Interviewer: The target is a bacterial AMP-activated protein kinase glycogen-binding domain-containing protein, possibly just one domain: MAETPQKPKKVRFEYPVPAGEVLLVGDFTQWESVVIKLKRGRKTAWQVDVSLSPGRYEYRFIVDGTWTDDPACDSRSPNEFGGVNCVRVVT

The starting binder is an antibody Fv: VH: EVKLVESGGGLVKPGGSLKLSCAASGFNFRIWQMSWVRQTPEKRLEWVATINGNGSTIYSLDSVKGRFTFFRDNARNTLYLQMSSLRSEDTAMYFCSRETQEYYLEYWGQGTLVTVSS VL: DVLMTQTPLSLPVGLGDQASISCRSSQSLLDSNGNTDLEWYLQKPGQSPKLLIYKVSNRFSGVPDRFSGSGSGTDFTLKISRVEAEDLGVYYCFQGTFYPRTFGGGTKLEIK

Here is the predicted structure of the unmutated complex.
């Protein structure tokens, strides 16, 4: 490696709507290879902290078995299926 | 590789019952929406039902409500269709399909034949 | 229910010809989010259906660029610019905008 990698940062993902199960998938999970379960928080319905190096990541939630946008994301990118992925930039 | 194998079809009299299975492999079954589609002897395709990844939401044809039960066993990677009160118009090749993230019917099995005849 | 009407029912063509298949829906397929979930499937003899086109005009992965979809509202078209032998079979349009999701009656593409 010619450059020093930056340390991963704790990145919070939240889903503020009541649900039975919320999963997180994206670039950092190789989409379906690994899924990350969100946990219920006290003030936020669902949350998880993910360790991510600085970079640009595309992601979505799976809410009660349905692929769903993060309603709070500001930035979206077209996906190969005619929909969009949410984008998270970690600085 | 994604693989879907239907089974459980056969010949049954009107009013009878059958249980169809769709064995899935090669993908993380529990996160994918699945559908049943049937093809009549006249080669018409008819969507029958859709079930979301965790099985909590099911849509189906009105004509099969109360007669067909749709469920999935994510621990066994298997989709099920329990049919009862079968009618001659239910005669068809039954396919299961895995949908994409945007809910298009991407992968299809080879089908299992259901024949309802007196 | 949304009725999907395909024309023609049978389409004889010569190899290398252009083919055009029409699909009409009984109501607009434009949803409240601006999406139109109109798809085209091909079923070759002895095989299961395969996805060709999604959201009116997008070719699915691995589909040759001789296939194109177009249309809006209630009127949709699939075109094949140069028919090859591997393109023969039955083409179905499909709407996923409304439940129940519905197929067209099919168009058989065959060599004349």
């Amino acid at each position: 490696m010619a450059e020093t990698p930056q340390k991963p940062k704790k990145v919070r993902f939240e889903y503020p709507v009541p649900a039975g199960e919320v999963l997180l998938v994206g670039d950092f999970t190789q989409w379906e290879s690994v899924v990350i379960k969100l946990k219920r928080g006290r003030k936020t319905a669902w949350q998880v902290d993910v360790s991510l190096s600085p970079g640009r990541y595309e992601y979505r939630f799976i809410v009660d078995g349905t692929w769903t946008d993060d309603p709070a994301c500001d930035s979206r990118s077209p996906n190969e299926f005619g929909g969009v992925n949410c984008v998270r930039v970690v600085t | 590789e994604v693989k879907l194998v239907e089974s459980g079809g056969g010949l049954v009299k009107p009013g009878g019952s059958l249980k169809l299975s769709c064995a899935a492999s090669g993908f993380n079954f529990r996160i994918w929406q699945m559908s049943w589609v049937r093809q009549t002897p006249e080669k018409r395709l008819e969507w029958v039902a859709t079930i979301n990844g965790n099985g909590s939401t099911i849509y189906s044809l009105d004509s099969v409500k109360g007669r067909f039960t749709f469920f999935r066993d994510n621990a066994r990677n298997t989709l099920y269709l329990q049919m009862s009160s079968l009618r001659s118009e239910d005669t068809a090749m039954y396919f299961c399909s895995r949908e994409t993230q945007e809910y298009y019917l991407e992968y299809w099995g080879q089908g299992t034949l259901v024949t309802v005849s007196s | 229910d949304v009725l999907m009407t395909q024309t023609p029912l049978s389409l004889p063509v010569g190899l290398g010809d252009q083919a055009s298949i029409s699909c009409r829906s009984s109501q607009s397929l434009l949803d409240s989010n601006g999406n139109t979930d109109l798809e085209w499937y091909l079923q070759k003899p002895g095989q299961s259906p395969k996805l060709l086109i999604y959201k009116v005009s997008n070719r699915f992965s691995g589909v040759p660029d001789r296939f194109s979809g177009s249309g809006s509202g209630t009127d949709f078209t699939l075109k094949i610019s140069r028919v090859e032998a591997e393109d023969l079979g039955v083409y179905y349009c499909f709407q996923g905008t409304f439940y129940p999701r519905t197929f067209g009656g099919g168009t058989k593409l065959e060599i004349k």

Where do they meet?

Designer: On target strands carrying Arg60, Ile62 and Trp67, and loops around Glu32, Asp64 and Phe81. Every structure and binding effect here is inferred by computation, not observed. Binder residues are marked HC (heavy chain) or LC (light chain) and numbered sequentially along each; unmarked residues are the target's.

Interviewer: HC Arg30 forms a salt bridge with Glu21, while HC Asn52 and HC Gly53 hydrogen-bond to the Asp64–Gly65 backbone. With HC p.Arg30Glu/p.Asn52Gln/p.Gly53Ser, is binding tightened or loosened?

Designer: Loosened, the prediction says, and no reliable pose emerges. Glutamate may repel Glu21, but the mutations' effects can't be separated.

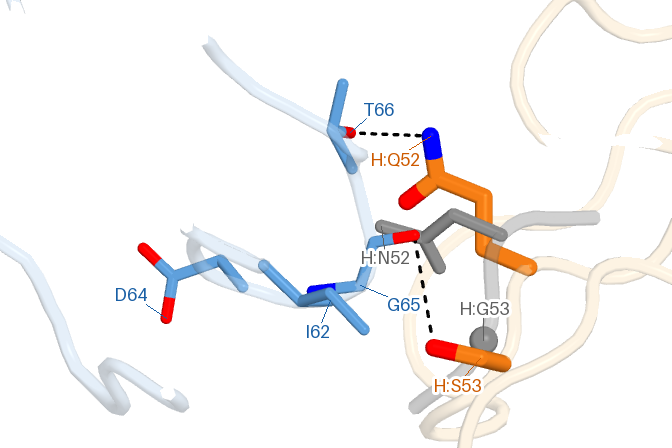
HC p.Asn52Gln/p.Gly53Ser near Asp64 and Gly65, with old side chains gray, new ones orange and target residues blue. Here and below, any dashes link polar atoms that lie close in one sampled model; a bond that most other predictions lack is treated as absent in the text.

Interviewer: Framework residue LC Tyr54 bonds to Glu80's backbone and lies against Phe81 and Gly82. What happens with LC p.Tyr54Ser?

Designer: Predicted binding improves, making this the current lead. Serine only grazes Phe81, and LC Lys55 loses its Gly82 bond, but HC Gln101 bonds to Asn85 and HC Tyr103 settles against Trp67. Less bulk may let the heavy chain seat better.

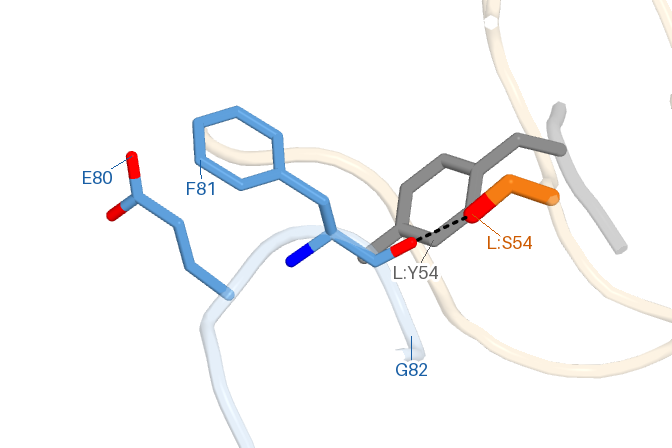
LC p.Tyr54Ser beside Glu80, Phe81 and Gly82.

Interviewer: LC Asn58 bonds to Glu80's backbone and touches Gly82. Should LC p.Asn58Asp be avoided?

Designer: Yes, modelled binding drops. That bond goes, as does HC Tyr103's packing against Trp67. Glu80 probably disfavors a neighboring acid.

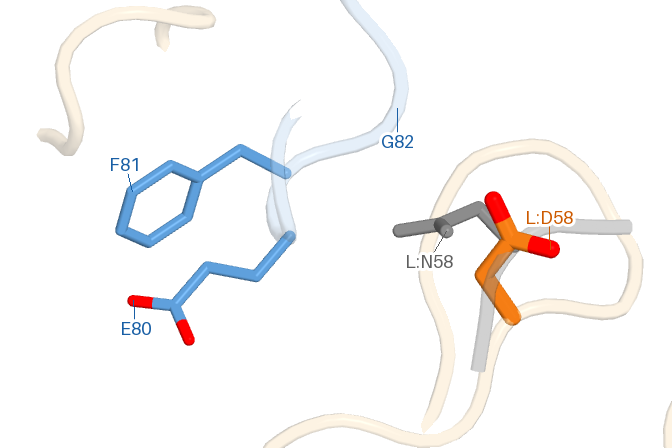
LC p.Asn58Asp near Glu80 and Gly82.

Interviewer: LC Ser54 just brushes Phe81. Does LC p.Ser54Arg tighten or loosen binding?

Designer: It's predicted to loosen it. Arginine recovers tyrosine's Glu80 bond and Phe81 packing, but HC Tyr103 stops packing against Trp67, again suggesting that bulk here is costly.

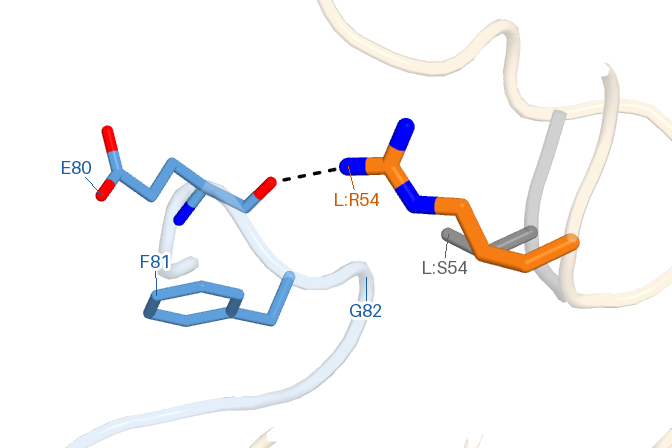
LC p.Ser54Arg beside Glu80 and Phe81.

Interviewer: HC Asn52 bonds to Asp64, while HC Gly53 and HC Asn54 contact Gly65. What if we go with HC p.Asn52Arg/p.Gly53His/p.Asn54His?

Designer: Computed binding gets much weaker, with no dependable pose. Larger side chains plausibly crowd this close backbone approach.

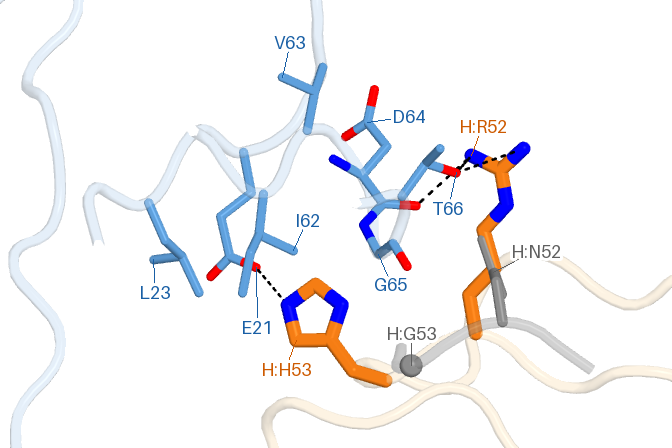
HC p.Asn52Arg/p.Gly53His near Asp64 and Gly65.

Interviewer: HC Asn28 rests against Glu32 and hydrogen-bonds with it. Should we avoid HC p.Asn28Lys?

Designer: On its own, yes: predicted binding drops. Lysine lies against Val35 instead, and HC Trp32 also loses its Glu32 bond. The reduced hold on Glu32 may be the cost.

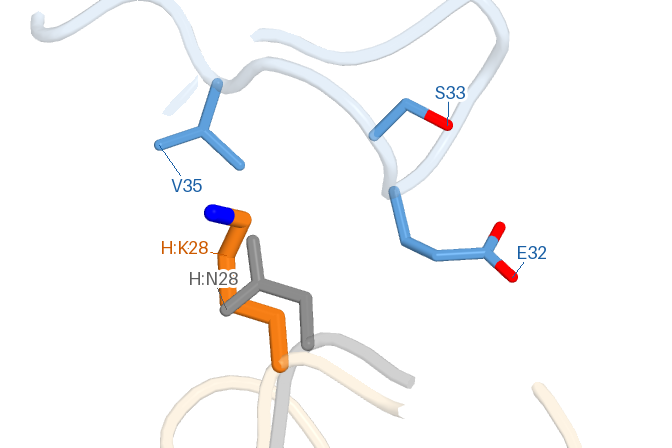
HC p.Asn28Lys near Glu32 and Val35.

Interviewer: HC Asn28 holds Glu32, HC Thr100 touches Phe81, and LC Asn58 meets Glu80 and Gly82. With HC p.Asn28Lys/p.Thr100Asn plus LC p.Asn58Tyr, is binding tighter or looser?

Designer: Tighter, as modelled, and this becomes the current lead. LC Tyr58 keeps the backbone bond and spreads across Glu80, Phe81 and Gly82, while the new HC residues make little contact. Elsewhere, HC Gln33 bonds to Thr66, and HC Gly53 and HC Asn54 pair with Asp64's backbone. These gains may offset the lysine, though no mutation earns individual credit.

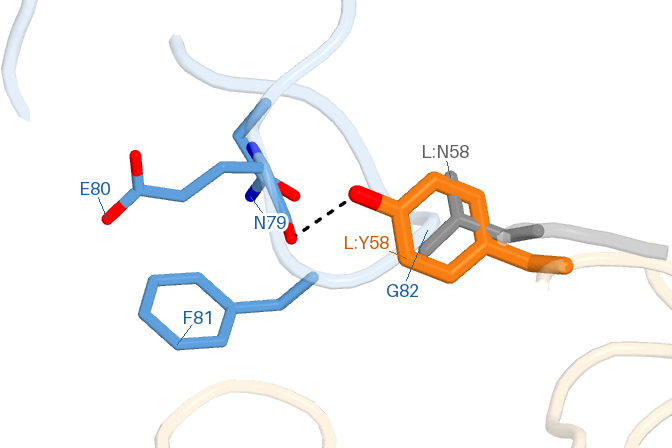
LC p.Asn58Tyr beside Glu80, Phe81 and Gly82.

Interviewer: HC Lys28 now skims Glu32 and Ser33. What happens with HC p.Lys28Tyr?

Designer: Expected binding weakens sharply. Tyrosine pairs with Glu32's backbone and touches Val35, and HC Arg98 gains a salt bridge to Glu32. But the new Thr66 and Asp64 bonds vanish, which apparently matters more.

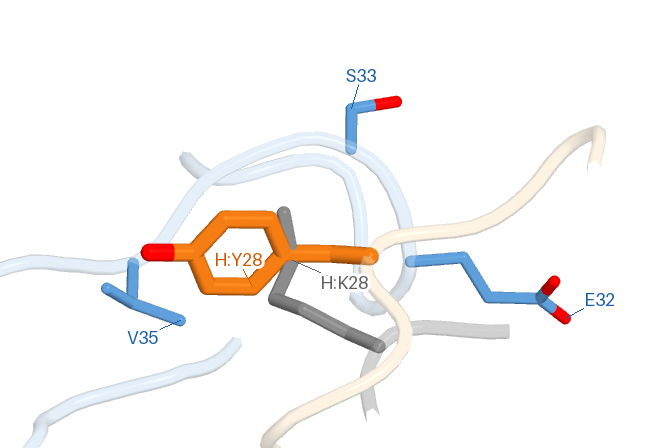
HC p.Lys28Tyr near Glu32, Ser33 and Val35.

Interviewer: HC Gln33 hydrogen-bonds to Thr66. Is HC p.Gln33Leu one to avoid?

Designer: Yes, computed binding falls. Leucine touches Thr66, but its side chain can't hydrogen-bond, and the Asp64 backbone pairing goes too. Glutamine may steady that neighboring contact.

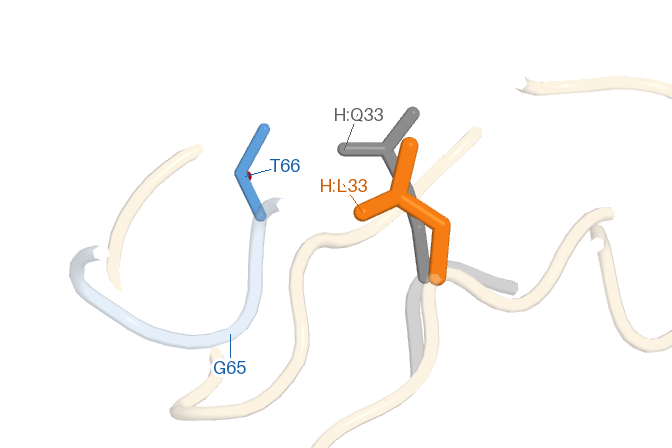
HC p.Gln33Leu beside Gly65 and Thr66.

Interviewer: HC Trp32 rests on Glu32 and Trp67, HC Glu102 forms a salt bridge with Arg60, and LC Tyr58 covers Glu80 through Gly82. Does HC p.Trp32His/p.Glu102Ile plus LC p.Tyr58Arg tighten or loosen binding?

Designer: It loosens it greatly in the prediction, leaving the pose uncertain. Giving up the salt bridge and broad aromatic surfaces together is a likely cause.

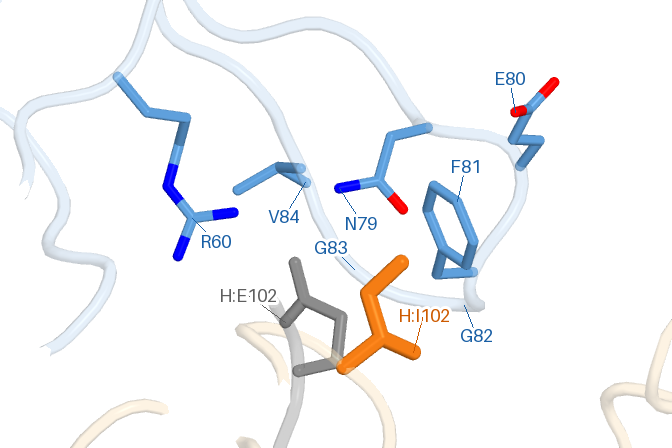
HC p.Glu102Ile near Arg60 and Phe81, overlaid on the earlier design's pose.

Interviewer: HC Ile31 touches Ile62, and its backbone bonds to Trp67. What does HC p.Ile31Pro do?

Designer: Modelled binding gets far weaker. Proline keeps those contacts and adds Val35, yet the Thr66 bond and Asp64 pairing disappear. Its rigid ring may reshape the loop.

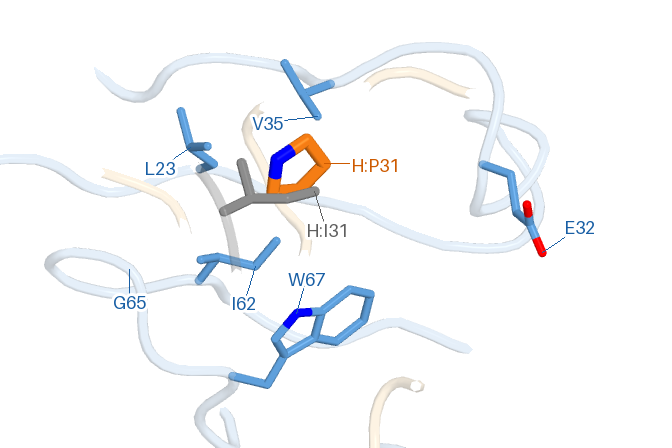
HC p.Ile31Pro among Val35, Ile62 and Trp67.

Interviewer: HC Tyr104 now hardly reaches Phe81. Should HC p.Tyr104Leu be avoided?

Designer: No, it boosts predicted binding and joins the current lead. Leucine's contact is similarly faint, but LC Ser54 gains a bond to Phe81's backbone, so the benefit may be indirect.

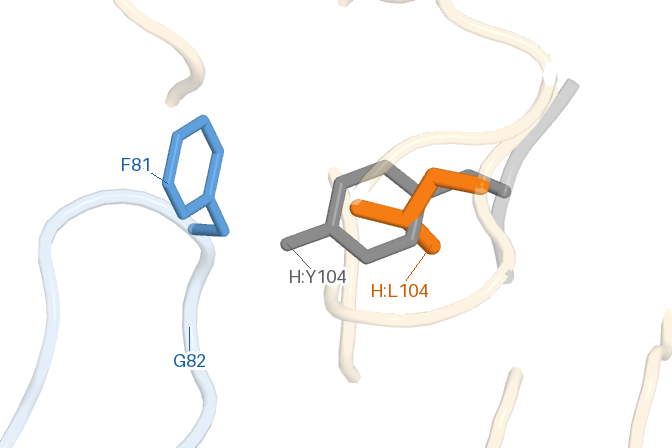
HC p.Tyr104Leu near Phe81 and Gly82.

Interviewer: HC Gly53 pairs with Asp64 and Gly65, HC Gln101 meets Arg60, Trp67 and Phe81, and HC Glu102 bridges to Arg60. Is binding tightened or loosened by HC p.Gly53Tyr/p.Gln101Lys/p.Glu102Leu?

Designer: Greatly loosened, by computation, with no trustworthy pose. Crowding at the glycine site and a more positive loop facing Arg60 could both contribute.

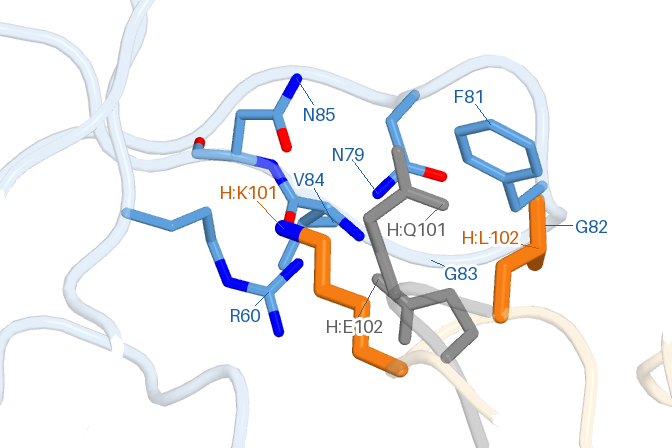
HC p.Gln101Lys/p.Glu102Leu near Arg60 and Phe81, overlaid on the earlier design's pose.

Interviewer: LC Thr97 has no lasting target contact. What happens with LC p.Thr97Ser?

Designer: Nothing really; predicted binding is roughly unchanged. Serine doesn't engage the target either, and the current lead keeps threonine.

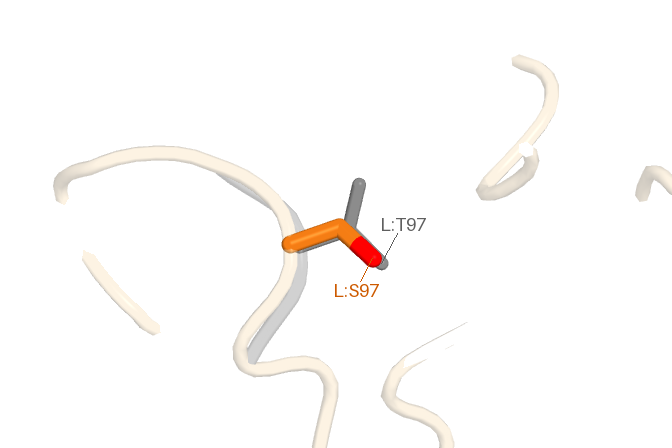
LC p.Thr97Ser, with no target residue close enough to draw.

Interviewer: HC Leu104 grazes Phe81. Should we steer clear of HC p.Leu104Ile?

Designer: Yes, expected binding drops steeply. Isoleucine makes more contact with Phe81, but the Thr66 bond and Asp64 pairing are lost. Branching nearer the backbone may shift how the binder sits.

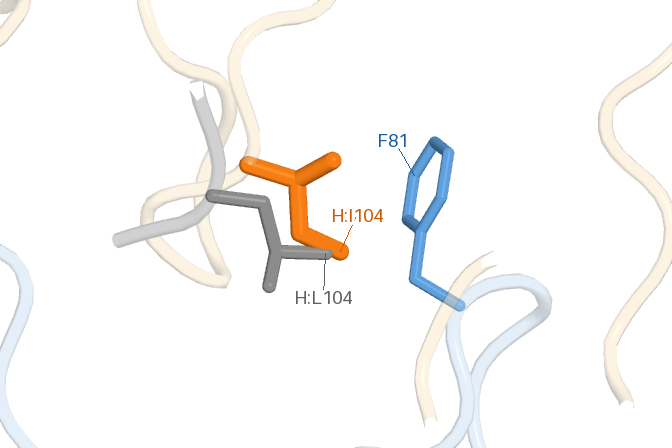
HC p.Leu104Ile beside Phe81.

Interviewer: HC Asn52 bonds to Asp64's backbone, HC Glu106 brushes Phe81, and LC Lys55 skims Gly82. With HC p.Asn52Thr/p.Glu106Asp plus LC p.Lys55Asp, is binding tighter or looser?

Designer: Far looser, as predicted, and the pose is unresolved. Threonine may miss Asp64, and added negative charge may suit the Glu80 loop poorly.

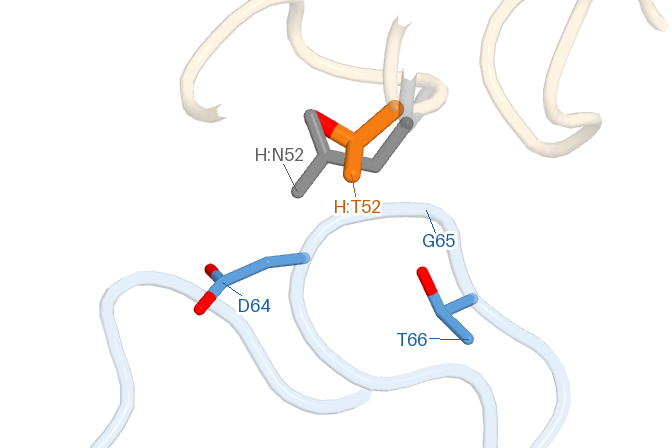
HC p.Asn52Thr near Asp64, Gly65 and Thr66.

Interviewer: HC Trp32 contacts Glu32 and Trp67, HC Gly53 pairs with Asp64 and Gly65, and LC Phe60 leans on Phe81. What follows from HC p.Trp32His/p.Gly53Arg plus LC p.Phe60Ile?

Designer: Much weaker computed binding, without a convincing pose. Every design replacing HC Gly53 fares worse, suggesting space is tight, though none changes it alone.

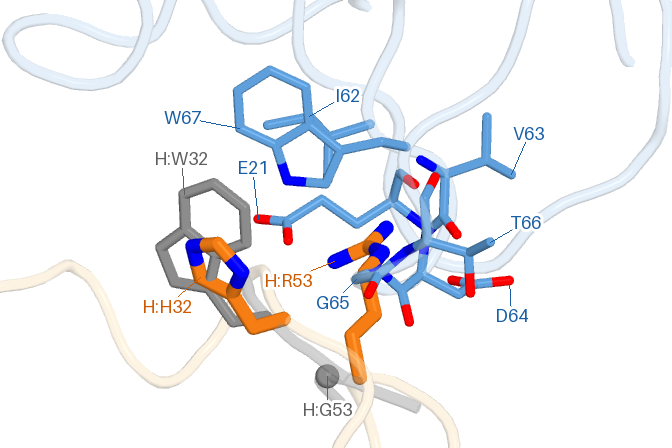
HC p.Trp32His/p.Gly53Arg near Asp64, Gly65 and Trp67, overlaid on the earlier design's pose.

Interviewer: HC Glu102 bridges to Arg60, bonds to Asn79 and touches Phe81 and Gly83. Should HC p.Glu102Gln be avoided?

Designer: Yes, modelled binding declines. Glutamine keeps the packing but loses the salt bridge and hydrogen bond. Since its shape is so similar, the charge probably matters.

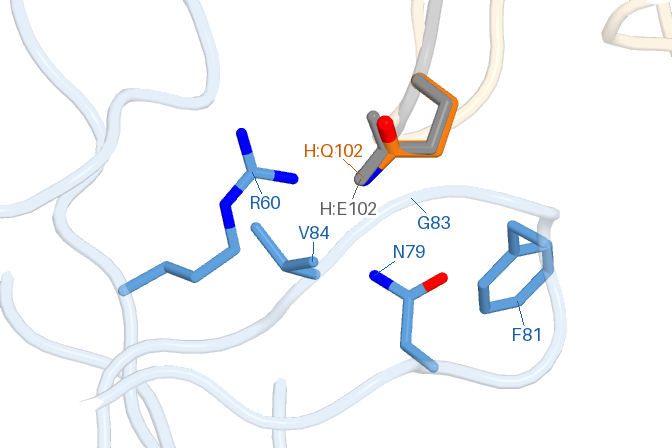
HC p.Glu102Gln near Arg60 and Asn79.

Interviewer: Which design comes out best overall?

Designer: The one with HC p.Asn28Lys/p.Thr100Asn/p.Tyr104Leu and LC p.Tyr54Ser/p.Asn58Tyr. Its interface is confidently modelled, and its predicted binding is far better than the starting design's: VH: EVKLVESGGGLVKPGGSLKLSCAASGFKFRIWQMSWVRQTPEKRLEWVATINGNGSTIYSLDSVKGRFTFFRDNARNTLYLQMSSLRSEDTAMYFCSRENQEYLLEYWGQGTLVTVSS VL: DVLMTQTPLSLPVGLGDQASISCRSSQSLLDSNGNTDLEWYLQKPGQSPKLLISKVSYRFSGVPDRFSGSGSGTDFTLKISRVEAEDLGVYYCFQGTFYPRTFGGGTKLEIK

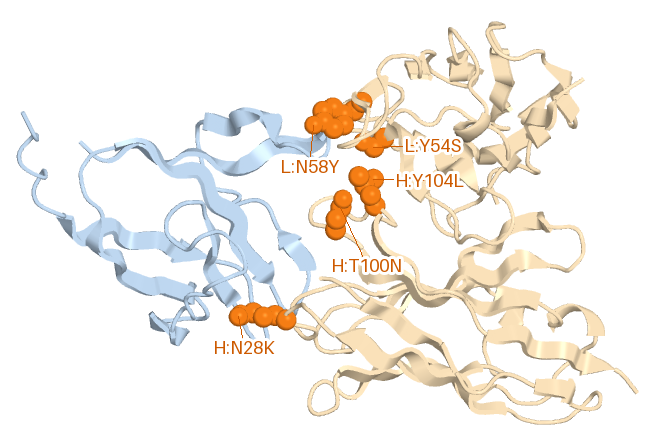
The final complex, with the target pale blue, the binder pale orange and side chains that differ from the start as orange spheres.

Interviewer: So what does this target want from a binder?

Designer: The predictions favor an acid at HC 102 facing Arg60, and a hydrogen-bonding glutamine at HC 33 for Thr66. They favor a compact loop of HC Asn52, HC Gly53 and HC Asn54 against Asp64 and Gly65, with HC Ile31 on Ile62 and the aromatic HC Trp32 and HC Tyr103 on Trp67. Around Phe81, they prefer a small residue at LC 54 and leucine at HC 104; tyrosine at LC 58 looks useful, though it never appears as a lone mutation.

They disfavor aspartate at LC 58, tyrosine at HC 28, proline at HC 31, isoleucine at HC 104 and probably bulk at HC 53. Above all, they warn against gaining local packing at the expense of the hydrogen bonds to Asp64 and Thr66.